Biochemist: We have a nanobody, a single-domain antibody, against the PTS sugar transporter subunit IIB from Clostridia, part of a bacterial sugar uptake system. Both chains are numbered sequentially from their first residue.
Target sequence: MKIITVCGMGLGTSLMMKMNIESVLKKLGKSAQIDNVDLGSIKGVDADLIIASKEMETRLNSLKCPKIFINNLIDQSELEQKLRDFFKN
Starting nanobody: QVQLVESGGGLVQAGGSLRLSCVVSGSVPRIHVMGWYRQAPGKQRELVAAINSNGRTAYVDSVKGRFTISKDNAKKTVYLQMNSLKPEDTADYFCNLESVLELGYQVWGQGTQVTVSS

Modelled complex:
């Protein structure tokens, strides 16, 4: 499984988001390859899920890949609930 | 405005330790990430460690187990404890603050030099 996070955030925030996703996946008994991609390169990327901040929604809505948008990127509870919902399908 | 002032750099022998401090002043965004970066001569500035406003920490692989980022909210200070230092850790170290909700908002300190001799 491949998850892409979208660059447009600071490097510290991006690292925190990757670590939060890894922590939630471990809690759910899942694993994934997590890569960060800048917005200019996202159209060429094949991924199973895109996770990005809510501010990115209008720039990513043309992509057909499943997407999760997070309002507060350091909020572990929001991320966990949205990943649980994703895996129920 | 937010200001960041680093201190604690210096010369140390390989295998030694240093503790860097970053004193924060001004109107700090409530939801933020602070980090330590370093830049060696001729290289790009790179992230070393980060801590968010909730106290969660993250590290790059090259420093895991050797460096610890922490904060003291009462003193408005973020620390980087550097143990088992190597000559490869020689760099200017910079404190950084990013707002999580205001994309592109960053503040940098002036840096503090760390030199690790063999």
């Amino acid at each position: 499984m491949k998850i892409i996070t979208v660059c447009g955030m600071g490097l510290g925030t991006s690292l925190m988001m990757k670590m939060n996703i890894e922590s939630v996946l471990k809690k759910l008994g899942k694993s994934a390859q997590i890569d960060n991609v800048d917005l200019g390169s996202i159209k060429g990327v094949d991924a199973d899920l895109i996770i990005a901040s809510k501010e990115m929604e209008t720039r990513l809505n043309s992509l057909k890949c499943p997407k999760i948008f997070i309002n507060n990127l350091i909020d572990q509870s929001e991320l966990e609930q949205k990943l649980r919902d994703f895996f129920k399908n | 405005q937010v200001q960041l002032v680093e201190s604690g750099g210096g010369l140390v022998q390989a295998g030694g330790s240093l503790r860097l401090s970053c004193v924060v002043s001004g109107s700090v965004p409530r939801i933020h990430v602070m980090g330590w970066y370093r830049q060696a001569p001729g290289k790009q500035r790179e992230l070393v460690a980060a801590i968010n406003s909730n106290g969660r920490t993250a590290y790059v692989d090259s420093v895991k187990g050797r460096f610890t980022i922490s904060k003291d909210n009462a003193k408005k200070t973020v620390y980087l404890q550097m143990n088992s230092l190597k000559p490869e850790d020689t760099a200017d170290y910079f404190c950084n603050l990013e707002s999580v909700l205001e994309l592109g908002y960053q503040v940098w300190g002036q840096g503090t030099q760390v030199t690790v001799s063999s």
How does it sit?

Structural biologist: All structures and outcomes we discuss are computed, and no binding has been measured. In the model, the nanobody covers the target's loop at M9 and G10, the helix running from L11 to N20, and a second loop from N71 to I74. From CDR1, I31 lies against the target's N72 and I74, and V33 against G12, T13 and M16. Framework L47 meets L11 and L15. In CDR2, N52 touches M16 and I74, A58 touches L15, M16 and M19, and R56 hydrogen-bonds to Q76. In CDR3, E98 packs on G10 and hydrogen-bonds to T13 and to the backbone of L11, G12 and T13.

Biochemist: Take I31D+N52L first. I31 sits on the target's N72 and I74, N52 on M16 and I74. What happens?

Structural biologist: Predicted affinity stays about level, so the start remains the best design so far. D31 swaps part of its packing for a hydrogen bond to the target's N72 and keeps I74, while L52 holds both old contacts. Probably a polar contact at 31 makes up for the lost greasy one.

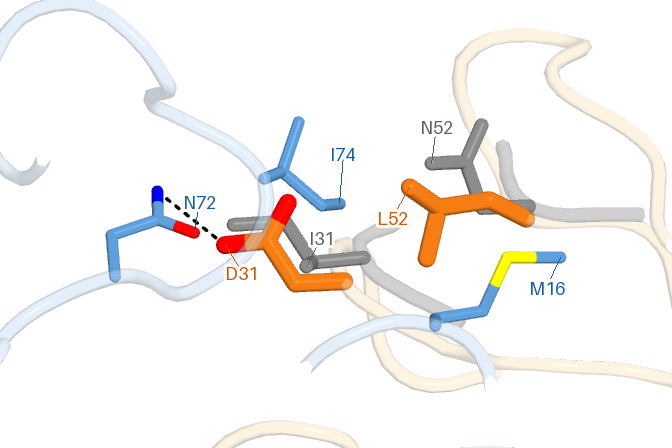
I31D and N52L near the target's M16, N72 and I74, with the old side chains gray, the new ones orange and the target's residues blue. Each close-up shows one of several predicted models, with close polar atoms joined by dashes; the text goes by what most predictions agree on, which may be fewer bonds.

Biochemist: Next is R56T+L103I. R56 has its hydrogen bond to the target's Q76, and L103, in CDR3, lies loosely near G8 and E55.

Structural biologist: The score hardly moves, and the start is kept. T56 loses the Q76 bond and only grazes M16, whereas I103 rests more firmly on G8 and E55. One change may offset the other, or the Q76 bond may be worth little.

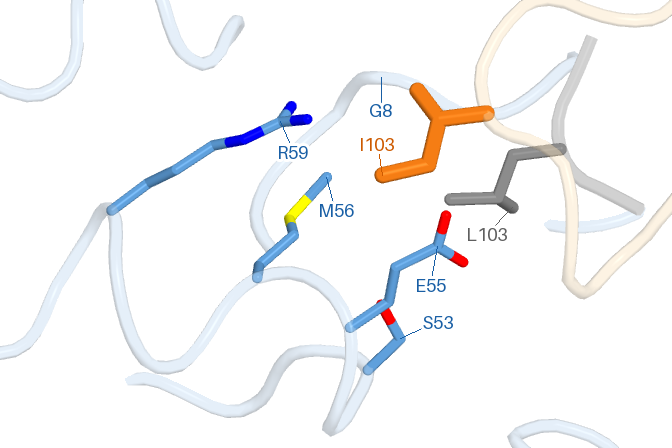
L103I beside the target's G8, S53, E55, M56 and R59.

Biochemist: And S53E+Y59F? Both are CDR2 residues at the margin, S53 near the target's I74 and Y59 near L15.

Structural biologist: Predicted binding is essentially unchanged, and the start stays in place. E53 and F59 touch the target as lightly as before, though V100 now packs on T13. Residues with so little contact probably have little influence.

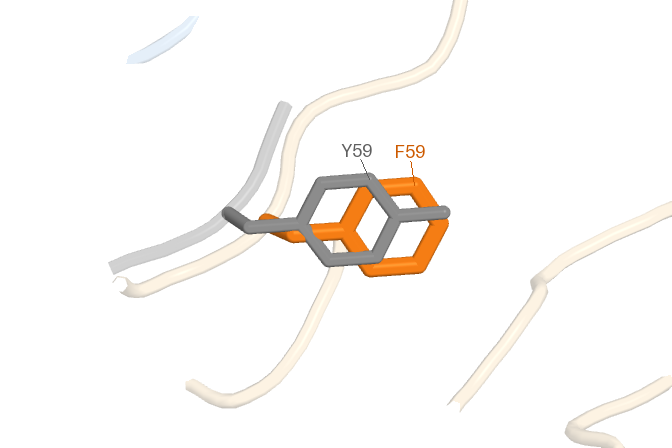
Y59F, with no target residue close enough to be drawn.

Biochemist: Now A50M+T57A, also in CDR2. A50 lies lightly against the target's G12 and M16, and T57 brushes M16.

Structural biologist: This variant is expected to reduce affinity, so the start is retained. The model doesn't settle on an interface we can trust, which leaves no new contacts to read. M50 is much larger than alanine and may crowd the helix, but T57A came with it and could share the blame.

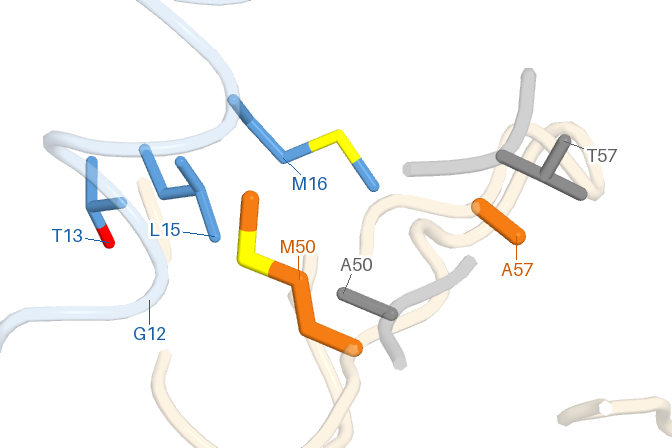
A50M and T57A near the target's G12, T13, L15 and M16.

Biochemist: What about V33M+R56Y? V33 is packed on the target's G12, T13 and M16, and R56 is bonded to Q76.

Structural biologist: The modelled interface deteriorates, and the start remains the reference. Its placement is too uncertain to say what M33 or Y56 touches. Both positions change shape, so the pair can't be separated, though M33 is longer than valine in a spot already filled.

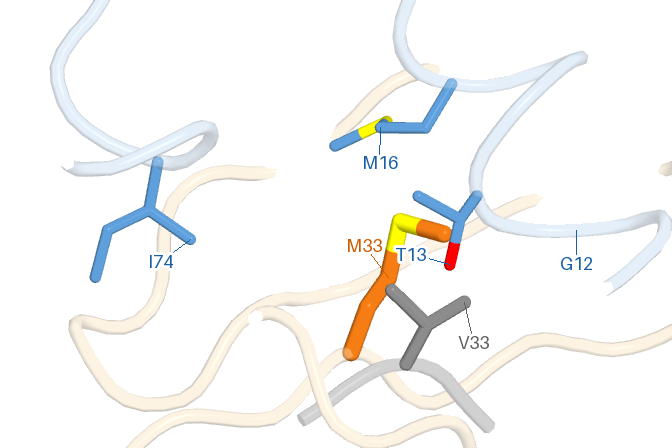
V33M near the target's G12, T13, M16 and I74.

Biochemist: V33F+N52V puts an aromatic ring at 33 and removes the polar group at 52, where N52 touches the target's M16 and I74.

Structural biologist: By the score it is inferior to the start, which is carried on. Again the modelled position can't be relied on. The bulk of F33 is a plausible cause, with V52 as a possible contributor.

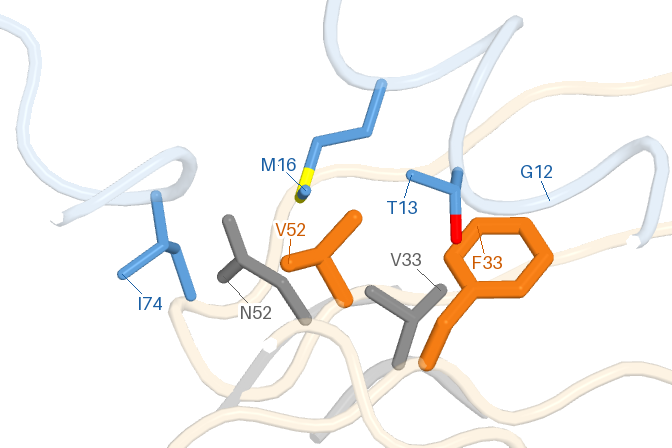
V33F and N52V near the target's G12, T13, M16 and I74.

Biochemist: V33Y+N52D has a ring with a hydroxyl at 33 and a negative charge at 52, facing the same target residues.

Structural biologist: It is predicted to weaken binding, and the start holds its place. No dependable contacts emerge for Y33 or D52. Since F33 also came with a loss, the hydroxyl is unlikely to be the whole problem, and size at 33 is the simpler suspicion. D52 isn't cleared or condemned by this pair.

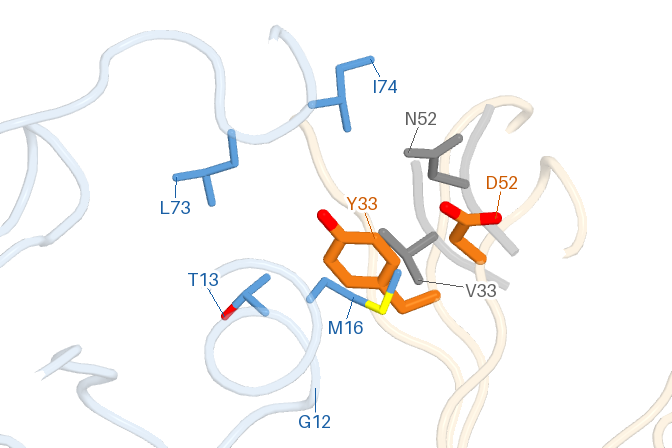
V33Y and N52D near the target's G12, T13, M16, L73 and I74.

Biochemist: Then I31L+R56P. I31 packs on the target's N72 and I74, and R56 holds Q76.

Structural biologist: Predicted affinity decreases, leaving the start as the best design so far. The docking is uncertain, so the contacts don't explain the result. Losing the Q76 bond is a weak explanation by itself, because R56T loses it too at no clear cost. Proline's rigidity could matter, but that is a guess.

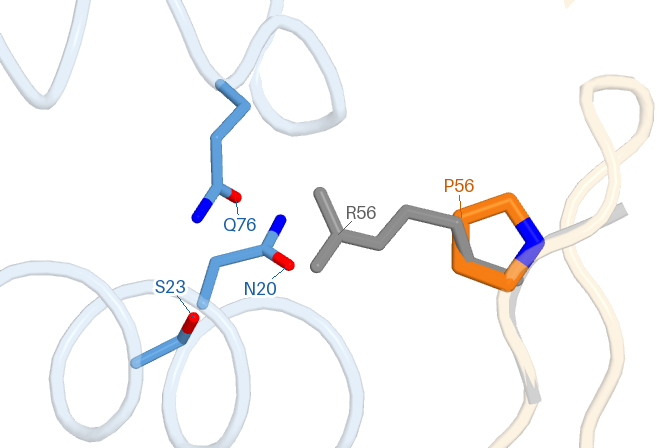
R56P near the target's N20, S23 and Q76, with the variant laid onto the earlier design's pose.

Biochemist: I31R+V33I changes both CDR1 contacts, the one at the target's N72 and I74 and the one at G12, T13 and M16.

Structural biologist: The variant falls below the start, which stays. Its arrangement on the target isn't settled either. I33 adds just one carbon to valine, so if it contributes, the space there is tight; R31, long and charged, may equally be responsible.

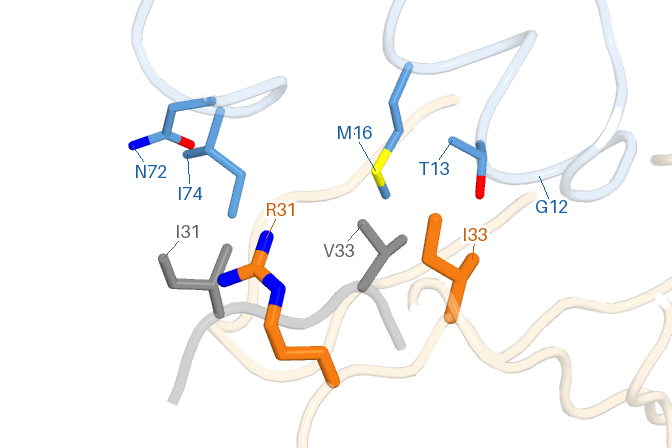
I31R and V33I near the target's G12, T13, M16, N72 and I74.

Biochemist: T57D+A58G is next. T57 only brushes the target's M16, while A58 packs on L15, M16 and M19.

Structural biologist: The modelled interface improves, and this variant becomes the best design so far. G58 touches its three residues only lightly, and D57 just skims M16 and M19. Meanwhile L47 gains packing on G12, and R56 on M19. Perhaps the smaller residue at 58 lets its neighbors come closer, but the two mutations aren't separated.

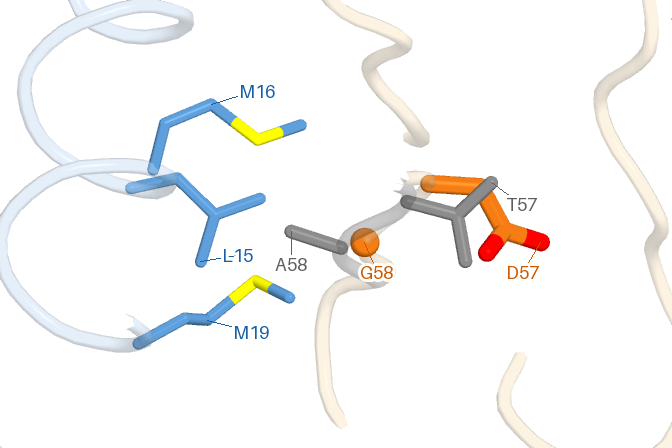
T57D and A58G near the target's L15, M16 and M19.

Biochemist: Building on D57 and G58, consider N52R+Y59L. N52 packs on the target's M16 and I74, and Y59 grazes L15.

Structural biologist: Predicted affinity drops by a large margin, so the D57 and G58 design is kept. R52 does gain a hydrogen bond to the backbone of I74, and A50 now packs on G12, but the contact between 52 and M16 is gone. A long, charged side chain probably suits M16 poorly. L59 touches L15 as lightly as Y59 did.

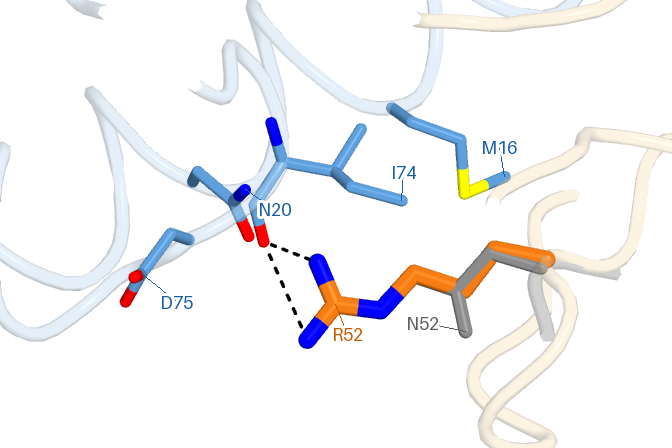
N52R near the target's M16, N20, I74 and D75.

Biochemist: N52D+L103P brings back aspartate at 52, this time with V33 intact. L103 now packs on the target's M9, E55 and M56.

Structural biologist: This one is superior by the score and becomes the best design so far. D52 keeps M16 and I74, and P103 keeps M9 and E55 but leaves M56. Elsewhere, N54 gains a hydrogen bond to the backbone of I74, and L101 packs on N72. Those gains may account for the improvement, though credit can't be split between the two mutations. It also makes Y33 the likelier culprit in the earlier pair with D52.

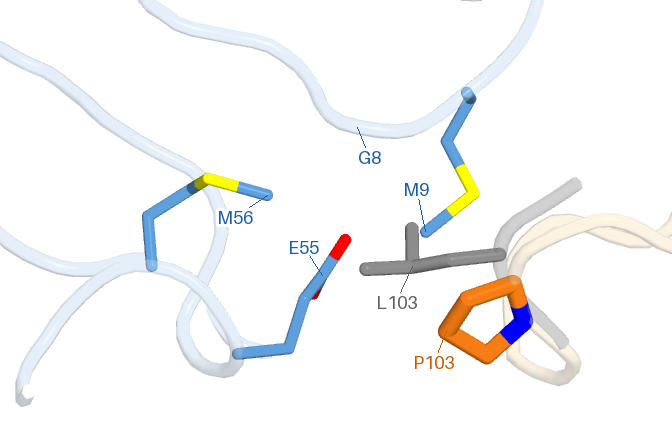
L103P near the target's G8, M9, E55 and M56.

Biochemist: With D52 and P103 in place, try E98D+S99F in CDR3. E98 packs on the target's G10 and hydrogen-bonds to T13 and to the backbone of G12 and T13; S99 grazes M9.

Structural biologist: It is predicted to weaken binding, and the D52 and P103 design stands. D98 keeps the T13 side-chain bond and finds the backbone of G10, but loses the backbone of G12 and T13. F99 has no steady contact, V100 leaves I74, and P103 leaves M9. Aspartate has the same charge but is shorter, so reach may be the issue, with F99 a possible accomplice.

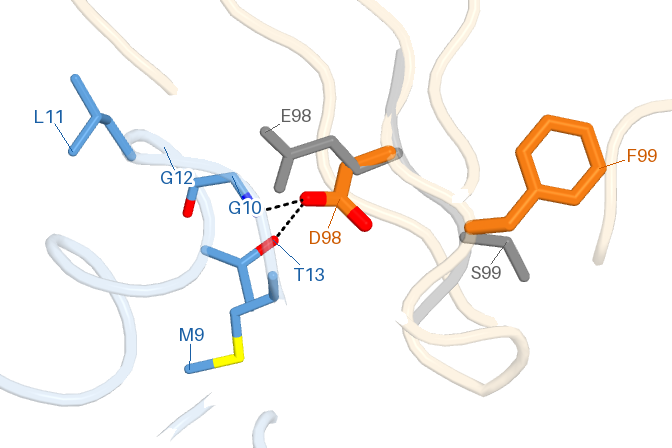
E98D and S99F near the target's M9, G10, L11, G12 and T13.

Biochemist: I31L+N54D touches the second loop twice: I31 packs on the target's N72 and I74, and N54 hydrogen-bonds to the backbone of I74.

Structural biologist: Lower predicted affinity, so nothing is carried forward. L31 and D54 both make only loose contact, and L101 lets go of N72. R56 picks up a bond to the backbone of I74 but gives up M19. The weaker hold on this loop fits the loss, whichever mutation starts it.

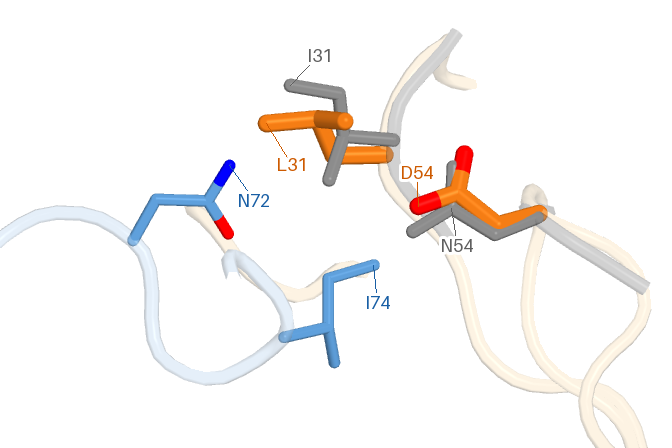
I31L and N54D near the target's N72 and I74.

Biochemist: D52L+Y59F removes the charge at 52, where D52 packs on the target's M16 and I74. Y59 still only grazes L15.

Structural biologist: The score falls heavily, and D52 stays. L52 keeps both contacts and R56 adds N20, yet N54 loses its bond to the backbone of I74. Y59F was harmless with S53E, so suspicion falls on D52L, and the lost polarity may matter. Still, N52L cost little in the starting design, so the effect seems to depend on the surroundings.

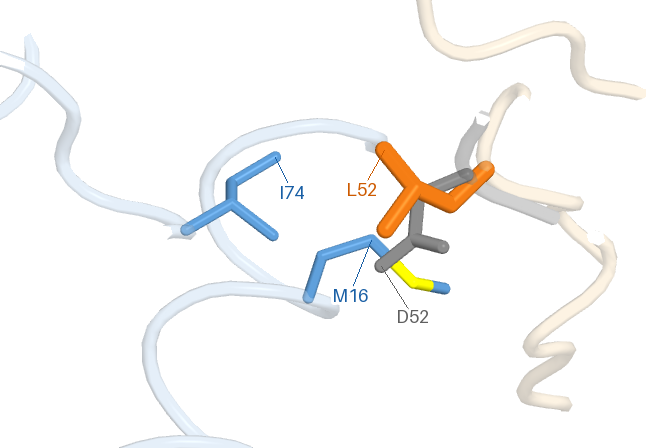
D52L near the target's M16 and I74.

Biochemist: I31S+R56I trades a greasy residue for a polar one at 31 and does the reverse at 56. I31 packs on the target's N72 and I74; R56 packs on M19 and hydrogen-bonds to N20.

Structural biologist: Predicted affinity increases, and the variant is the new best design so far. S31 hydrogen-bonds to N72, I56 packs on M16 and M19, A50 packs on M16, and D52 bonds to N20. Against that, E98 loses the backbone of G12, and P103 loses E55. A nonpolar side chain plausibly suits the two methionines, but the gain belongs to the pair.

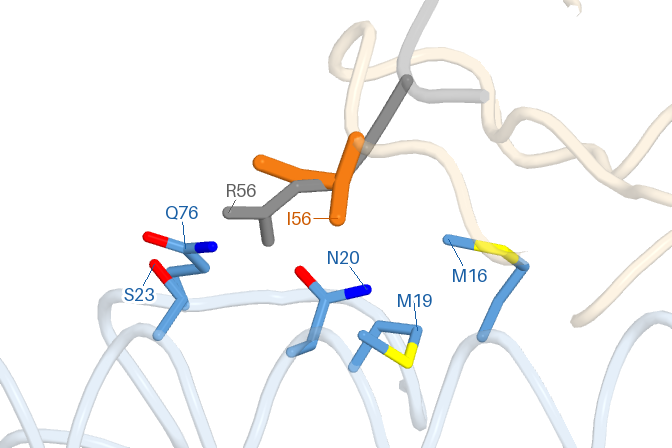
R56I near the target's M16, M19, N20, S23 and Q76.

Biochemist: So where does that leave us?

Structural biologist: That last variant is the overall best, predicted to be far stronger than the start. It carries I31S+N52D+R56I+T57D+A58G+L103P.
Final nanobody: QVQLVESGGGLVQAGGSLRLSCVVSGSVPRSHVMGWYRQAPGKQRELVAAIDSNGIDGYVDSVKGRFTISKDNAKKTVYLQMNSLKPEDTADYFCNLESVLEPGYQVWGQGTQVTVSS

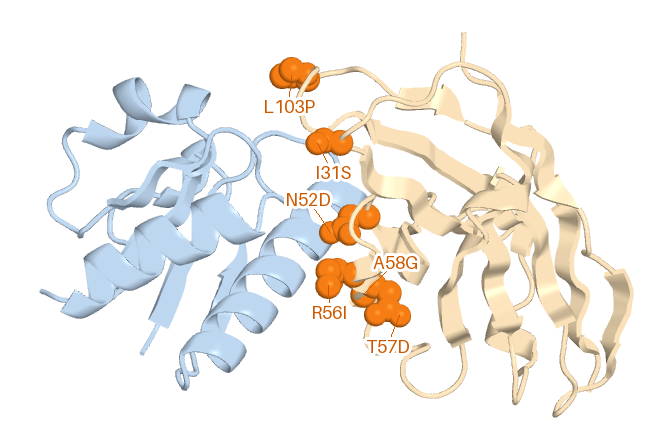
The whole final complex, with the target pale blue, the nanobody pale orange and the side chains that differ from the start as orange spheres.

Biochemist: What does this target want from a binder?

Structural biologist: The predictions favor a snug, mostly nonpolar surface over the helix, with polar contacts around it. At 33, keep valine against G12, T13 and M16: M, F, Y and I all came with losses, though always beside a second mutation. A small residue at 50 looks safer than methionine. At 56, isoleucine suits M16 and M19; threonine is tolerated, while tyrosine and proline sat in losing pairs.

For the second loop, a small polar residue at 31 can reach N72, whereas leucine and arginine there appeared only in weaker variants. N54 is worth keeping for the backbone of I74. At 52, aspartate is favored in the improved design, and arginine is best avoided. E98 should stay for G10 and T13, as the shorter aspartate came with a loss. D57 with G58, and P103 with D52, are supported only as pairs. Y37 and L47 also touch the helix, but neither was varied, so their importance remains untested.